# Designing a minibinder against a pentatricopeptide repeat protein

The starting design is a 65-residue minibinder that lays two helices against a mostly helical surface of its target, a pentatricopeptide (PPR) repeat protein from Thalictrum thalictroides. All structures and binding effects described here are computed rather than measured.

Target sequence, possibly a single domain: MLGRSMKPDVVTYNSLIHGLCRFGRQKEALSLFEKMLSQNIKPNVTTCNILVDFLSKQGRMKDAFQIVEMMSHTGLKPDVVTYNSLIHGLCVLDQWNEAKKILVKIHGLCMTINGS

Starting design: DILEEPKELLELIEEMIKFYEKEKEIYKRRGDHEYANINKEMIKFLRNVKRYVEKKLKELEEKAQ

Here is the predicted structure of the unmutated complex.
Amino acid sequence: MLGRSMKPDVVTYNSLIHGLCRFGRQKEALSLFEKMLSQNIKPNVTTCNILVDFLSKQGRMKDAFQIVEMMSHTGLKPDVVTYNSLIHGLCVLDQWNEAKKILVKIHGLCMTINGS
Amino acid sequence: DILEEPKELLELIEEMIKFYEKEKEIYKRRGDHEYANINKEMIKFLRNVKRYVEKKLKELEEKAQ
């Protein structure tokens, strides 16, 4: 419900965070994410994928993995977009064994889904 | 050797693509199009990663000369 004191919803935050990331305003994007949390607006998978992609492209892989860890603890499941961003970031940093570990993890998850 | 690890990753990706191509064909012949599509999407993802790793490997090979 929008009104004079209404706060943005998750879709609004995702759009703003994504826009700030695209224009290189990374500190503002992260500050807006923190504001989202402080207002008890729960991030969804889209929120997390925006942040993981942004952090991975900056080479901030520890921060990107912290977002993924948060997803697990809050019941959000990383998807192919999440893992693709992580793999690309790791490959840019020449962290090939870490990228390999992610592929092995994805393979195992796919085996569980297919009943293999 | 700076080329060993990316080559090992590329080999893993190629083995995974072969695996998922076989699985896709099995499900397709059984008429299980939902499961065939899951394998098709995994192959698409792996081919994108393969292309990136191949590009990076070529770049590293040029630096080693």

From binder helix 1, Leu9 rests against target Trp96, Lys100 and Leu103, while Tyr20 hydrogen-bonds to target His107. From helix 2, Phe45 meets target Asn84, Leu103 and Ile106, and Lys56 forms a salt bridge with target Asp94. Each round mutates the incumbent, the best binder so far, and is compared with it.

## Round 1: L9F and E23K

What follows from adding a ring and reversing a charge in helix 1?

Result: Predicted binding is improved, and both mutations are kept. Phe9 retains leucine's contacts and adds target Ala99, perhaps filling that nonpolar patch better. Lys23 hydrogen-bonds to target Ser116, where glutamate had no lasting partner. Either mutation could be responsible.

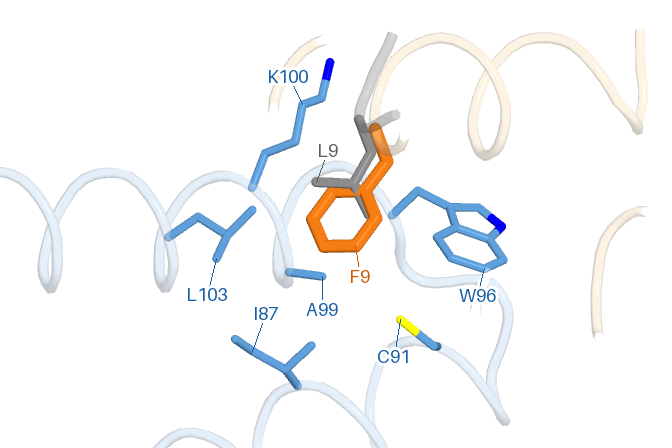
L9F is shown with the old side chain gray, the new one orange, and target Ile87, Cys91, Trp96, Ala99, Lys100 and Leu103 blue. Dashes in these pictures mark polar contacts in a single prediction; the discussion ignores those that don't recur across predictions.

## Round 2: I13S and K23Y

How does helix 1 fare with serine and tyrosine?

Result: Predicted affinity is lower. Ser13 only grazes target Leu103, which isoleucine covered. Tyr23 trades the hydrogen bond to target Ser116 for packing against Asn114, apparently too little compensation.

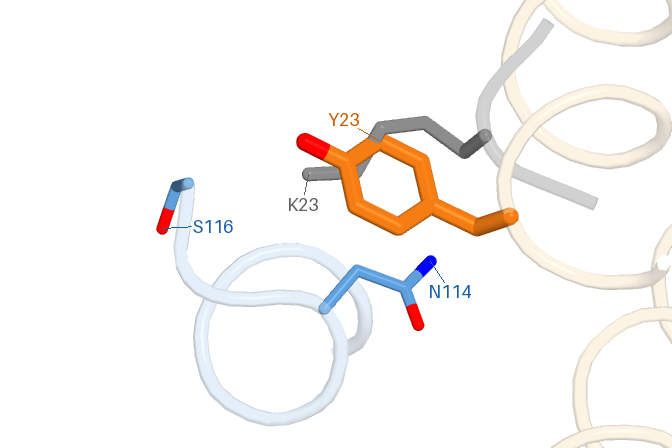
K23Y is shown with target Asn114 and Ser116.

## Round 3: Y20E, I43V and F45Q

What if two aromatics become polar chains and an isoleucine shrinks?

Result: The combination is computed to be unfavorable. Glu20 loses tyrosine's hydrogen bond to target His107. Gln45 hydrogen-bonds to target Asn84 but leaves Ile87 and Ile106. Binder position 43 makes no steady contact either way, so the missing rings are the likelier cause.

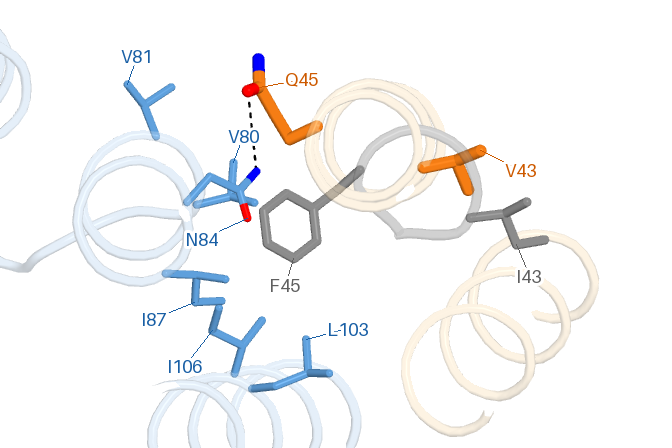
F45Q and I43V appear with target Val80, Asn84, Ile87 and Ile106.

## Round 4: M16L and K56R

Does a conservative mutation in each helix matter?

Result: Predicted affinity is higher, making this the incumbent. Leu16 still touches target Leu103 and His107, and Arg56 preserves the salt bridge to target Asp94 and the packing against Trp96. Binder Leu46 replaces Ile13 against target Leu103. Such similar contacts do not clearly explain the gain.

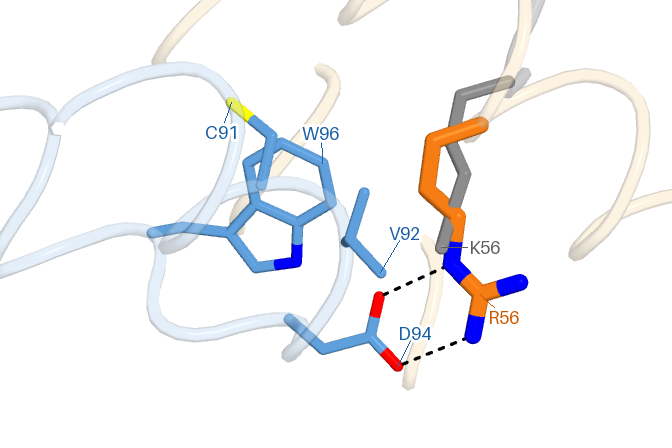
K56R is shown with target Cys91, Val92, Asp94 and Trp96.

## Round 5: F45N and V53L

How do asparagine and leucine suit helix 2?

Result: Predicted binding is sharply reduced. Phe45 spans target Val80, Tyr83, Asn84, Ile87, Leu103 and Ile106, whereas Asn45 reaches only target Asn84. Leu53 keeps valine's contact with target Trp96, so uncovering the broad, largely hydrophobic patch probably matters more.

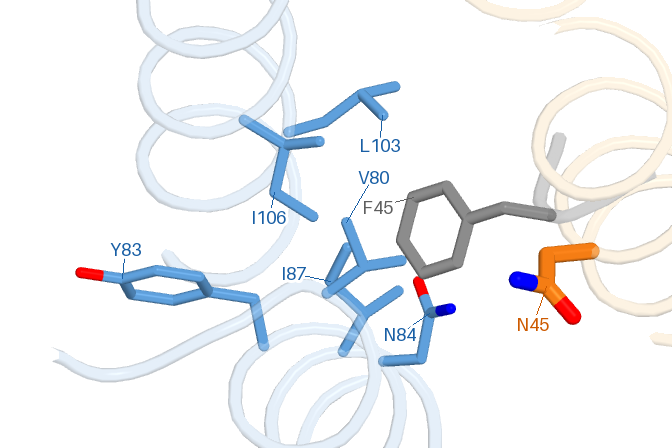
F45N appears with target Val80, Tyr83, Asn84, Ile87, Leu103 and Ile106.

## Round 6: Y35N and I38D

What do small polar residues do early in helix 2?

Result: They are computed to be unfavorable together. Both positions lose light contacts around target Ile113 and Asn114. Binder Tyr27 and Asn39 also lose their hydrogen bonds to target Asn114, suggesting that peripheral residues support their neighbors.

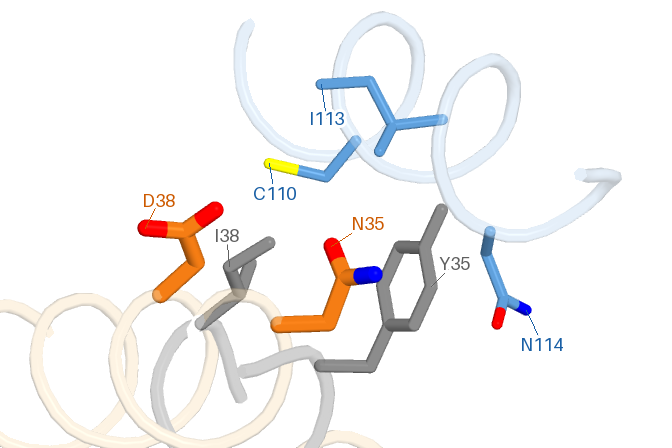
I38D and Y35N are shown with target Cys110, Ile113 and Asn114.

## Round 7: F9M and L12Q

What happens with methionine and glutamine in helix 1?

Result: Predicted binding is essentially unchanged, and the incumbent stays. Met9, still hydrophobic, keeps phenylalanine's partners. Gln12 loses leucine's packing against target Leu103, which a new salt bridge between binder Glu8 and target Lys100 may offset.

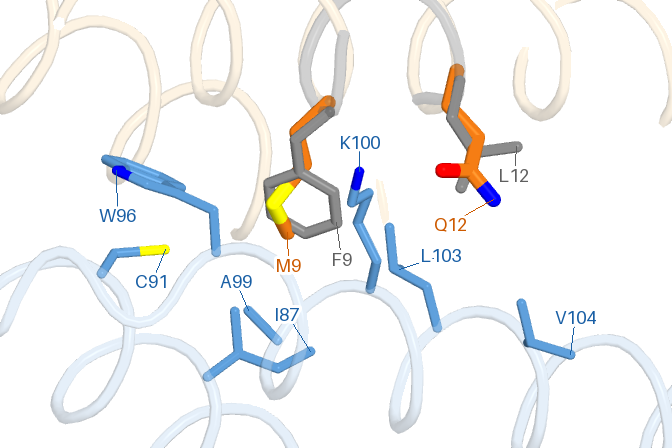
F9M and L12Q appear with target Trp96, Ala99, Lys100, Leu103 and Val104.

## Round 8: E5Q, F19L and F45H

What comes of replacing a glutamate and two phenylalanines?

Result: Predicted affinity is lower. Gln5 loses the hydrogen bond to target Asn97, and Leu19 leaves target Met111. His45 hydrogen-bonds to target Asn84 but gives up Tyr83, Ile87, Leu103 and Ile106. A polar ring seems poorly suited there, though its effect is not isolated.

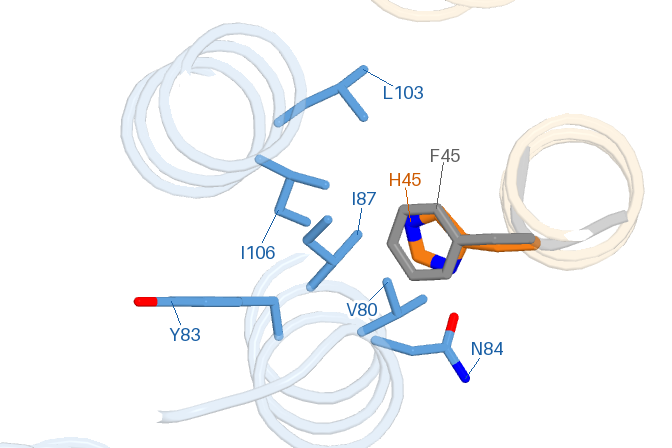
F45H is shown with target Val80, Tyr83, Asn84, Ile87, Leu103 and Ile106.

## Round 9: I38T and L60V

How does helix 2 respond to trimming two side chains?

Result: Predicted binding is reduced. Thr38 no longer brushes target Cys110 and Ile113, and Val60 falls short of target Asp94 and Trp96. Binder Asn39 again loses its hydrogen bond to target Asn114, which may contribute.

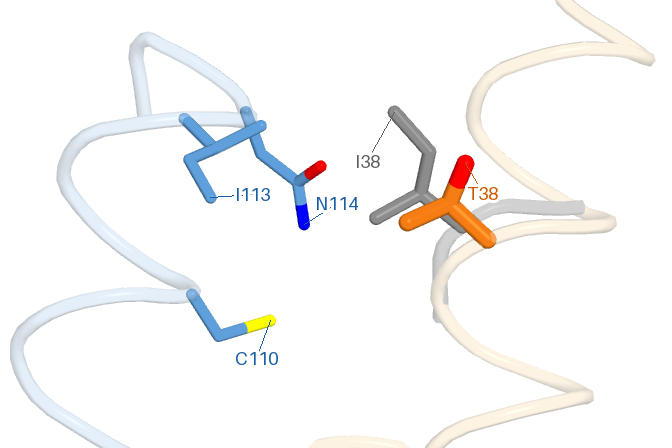
I38T appears with target Cys110, Ile113 and Asn114.

## Round 10: K23G and L60M

What if glycine enters helix 1 and methionine helix 2?

Result: The pair is computed to be strongly unfavorable. Met60 skims target Asp94 and Trp96 as leucine does. Gly23 loses light contacts with target Met111, Asn114 and Ser116, and binder Tyr27 and Asn39 stop hydrogen-bonding to target Asn114. Flexible glycine may loosen the helix.

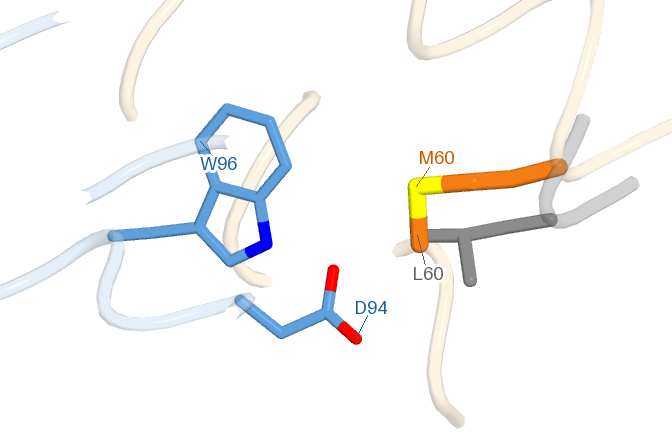
L60M is shown with target Asp94 and Trp96.

## Round 11: P6Q and Y52K

What is the effect of exchanging a proline and a tyrosine?

Result: Predicted affinity is lower. Gln6 keeps proline's contact with target Trp96. Lys52 lacks tyrosine's hydrogen bond to target Asn84 and its packing against His88, suggesting that a ring bearing a hydroxyl suits this site better than a flexible cation.

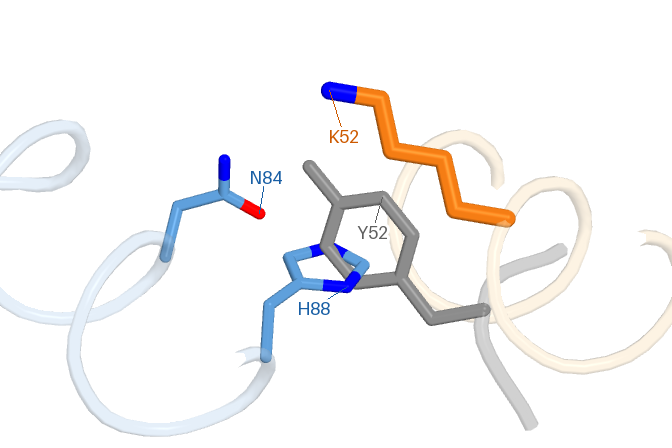
Y52K appears with target Asn84 and His88.

## Round 12: F9H, N39S and V53K

How do histidine, serine and lysine fare together?

Result: Predicted binding is greatly reduced, and the binder sits differently. His9 retains only target Trp96, and Ser39 loses the hydrogen bond to target Asn114. Lys53 gains a salt bridge to target Asp94, apparently insufficient compensation. The shifted placement obscures individual effects.

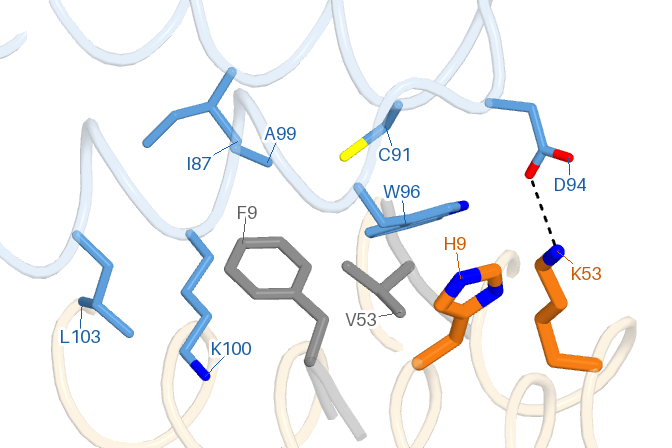
F9H and V53K are shown with target Asp94, Trp96, Ala99, Lys100 and Leu103.

## Round 13: E5Y and L16T

What do tyrosine and threonine bring to helix 1?

Result: Predicted affinity is much lower. Tyr5 stays against target Trp96 but loses the hydrogen bond to Asn97. Thr16 scarcely reaches target Leu103 and His107. Threonine is shorter, more polar and less helix-forming than leucine, which may all contribute.

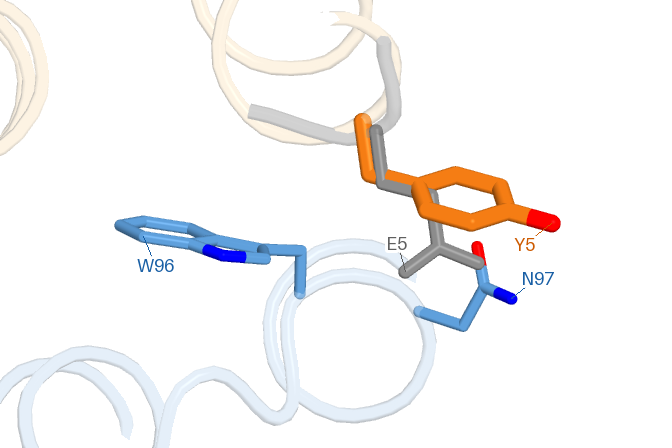
E5Y appears with target Trp96 and Asn97.

## Round 14: Y20T, F45T and Y52S

What happens when small hydroxyl-bearing residues replace three aromatics?

Result: Predicted binding is reduced. Thr20 and Ser52 hydrogen-bond to target His107 and His88, respectively, but lose the rings' packing, while Thr45 keeps only target Val80. Hydrogen bonds seem unable to replace the lost coverage.

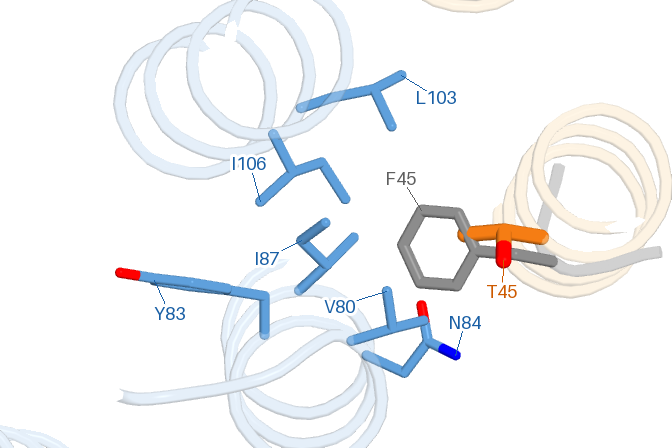
F45T is shown with target Val80, Tyr83, Asn84, Ile87, Leu103 and Ile106.

## Round 15: M42K, R56N and L60R

How does redistributing positive charge along helix 2 work out?

Result: It is computed to be highly unfavorable. The binder cannot be placed reliably, so its new contacts are unknown. Plausible causes are putting a charge where Met42 meets hydrophobic target Ile106, and removing the salt bridge from Arg56 to target Asp94.

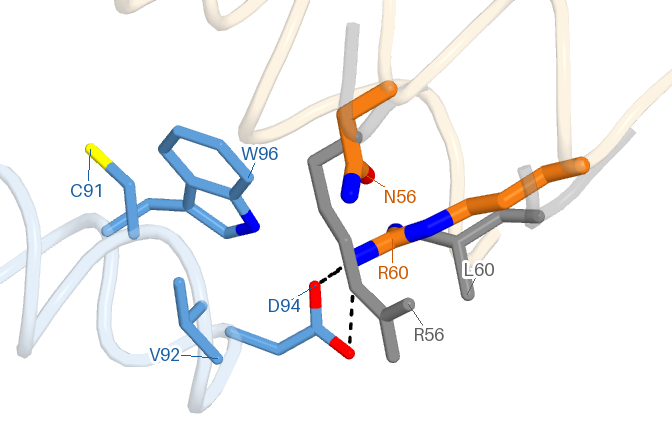
L60R and R56N appear with target Cys91, Val92, Asp94 and Trp96.

## Round 16: M42F and L60A

What if one hydrophobic residue in helix 2 grows while another shrinks?

Result: Predicted affinity is lower. Phe42 keeps target Ile106 and adds Cys110, while Ala60 loses glancing contacts with target Asp94 and Trp96. The contacts offer no clear explanation.

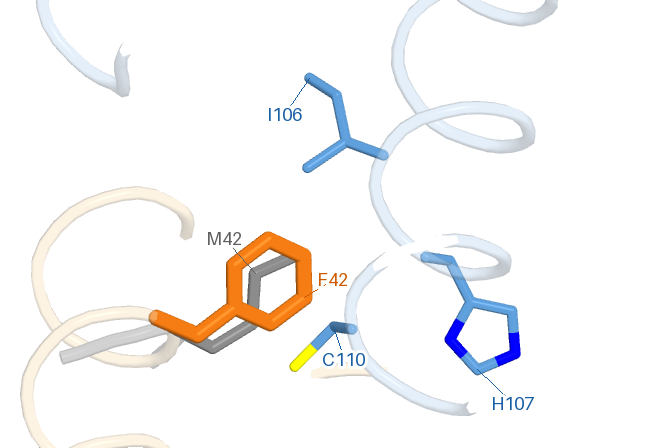
M42F is shown with target Ile106, His107 and Cys110.

## Round 17: E8S, F19L and V53A

What follows from shortening three side chains across both helices?

Result: Predicted binding is improved, and all three mutations are kept. Ser8 hydrogen-bonds to target Lys100, where glutamate had no steady contact. Ala53 still meets target Trp96, while Leu19 leaves target Met111 and only grazes His107. Binder Phe9, Met42 and Leu60 gain packing against target Cys91, Cys110 and Asp94, respectively, so the helices may settle closer. No single mutation can take the credit.

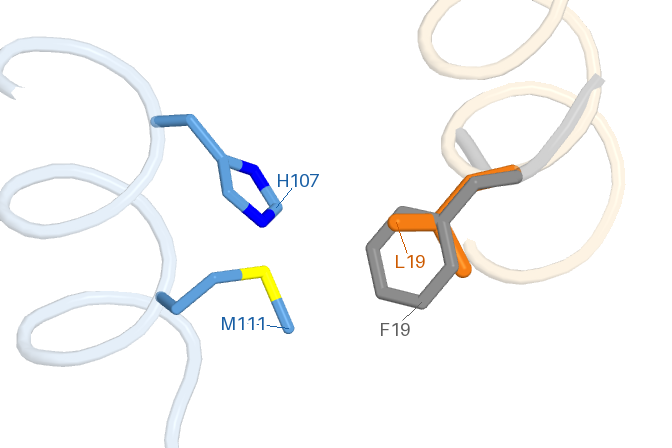
F19L appears with target His107 and Met111.

## Round 18: P6A and Y35K

How do alanine in helix 1 and lysine in helix 2 fare?

Result: Predicted affinity is about the same, so the incumbent stays. Ala6 preserves proline's contact with target Trp96. Lys35 leaves target Ile113 but still brushes Asn114, consistent with a peripheral role.

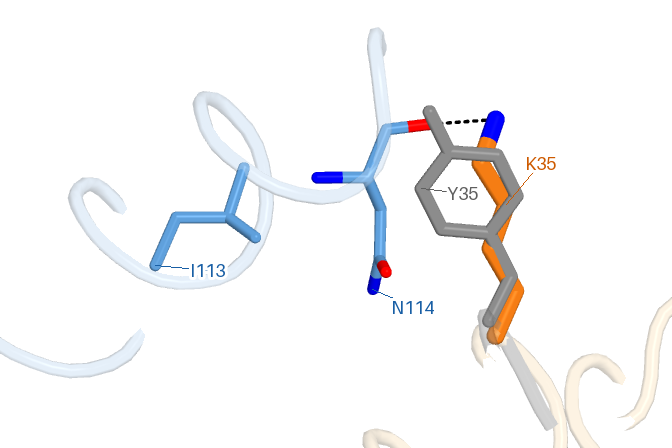
Y35K is shown with target Ile113 and Asn114.

## The final design: E8S, L9F, M16L, F19L, E23K, V53A and K56R

The best design comes from round 17 and includes the mutations of rounds 1 and 4. Its interface is confidently modelled, and its predicted binding is greatly improved over the start.

Final sequence: DILEEPKSFLELIEELIKLYEKKKEIYKRRGDHEYANINKEMIKFLRNVKRYAEKRLKELEEKAQ

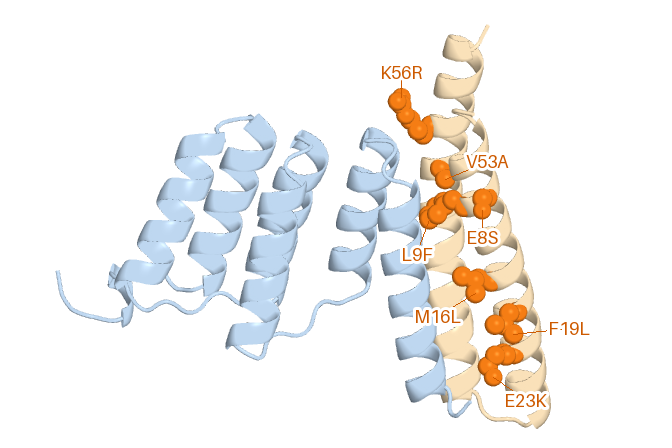
The final complex shows the target in pale blue and the binder in pale orange, with side chains that differ from the start as orange spheres.

## What this target wants from a binder

The predictions favor a hydrophobic center. Binder position 9 suits phenylalanine, or perhaps methionine, against target Trp96 and Leu103. Leu16 and Met42 cover target Leu103 and Ile106, Phe45 lies across target Tyr83, Asn84 and Ile106, and alanine suffices at binder position 53.

Around that center, they favor tyrosines at binder positions 20 and 52, which both pack and hydrogen-bond, along with polar links from Glu5 to target Asn97, Ser8 to target Lys100, Arg56 to target Asp94, and Tyr27 and Asn39 to target Asn114. Lysine suits binder position 23.

Because mutations come in groups, these preferences are inferences. The predictions argue against polar replacements for binder Phe45, histidine at 9, threonine at 16, glycine at 23 and small polar residues at 38, and more generally against trading broad aromatic packing for a hydrogen bond.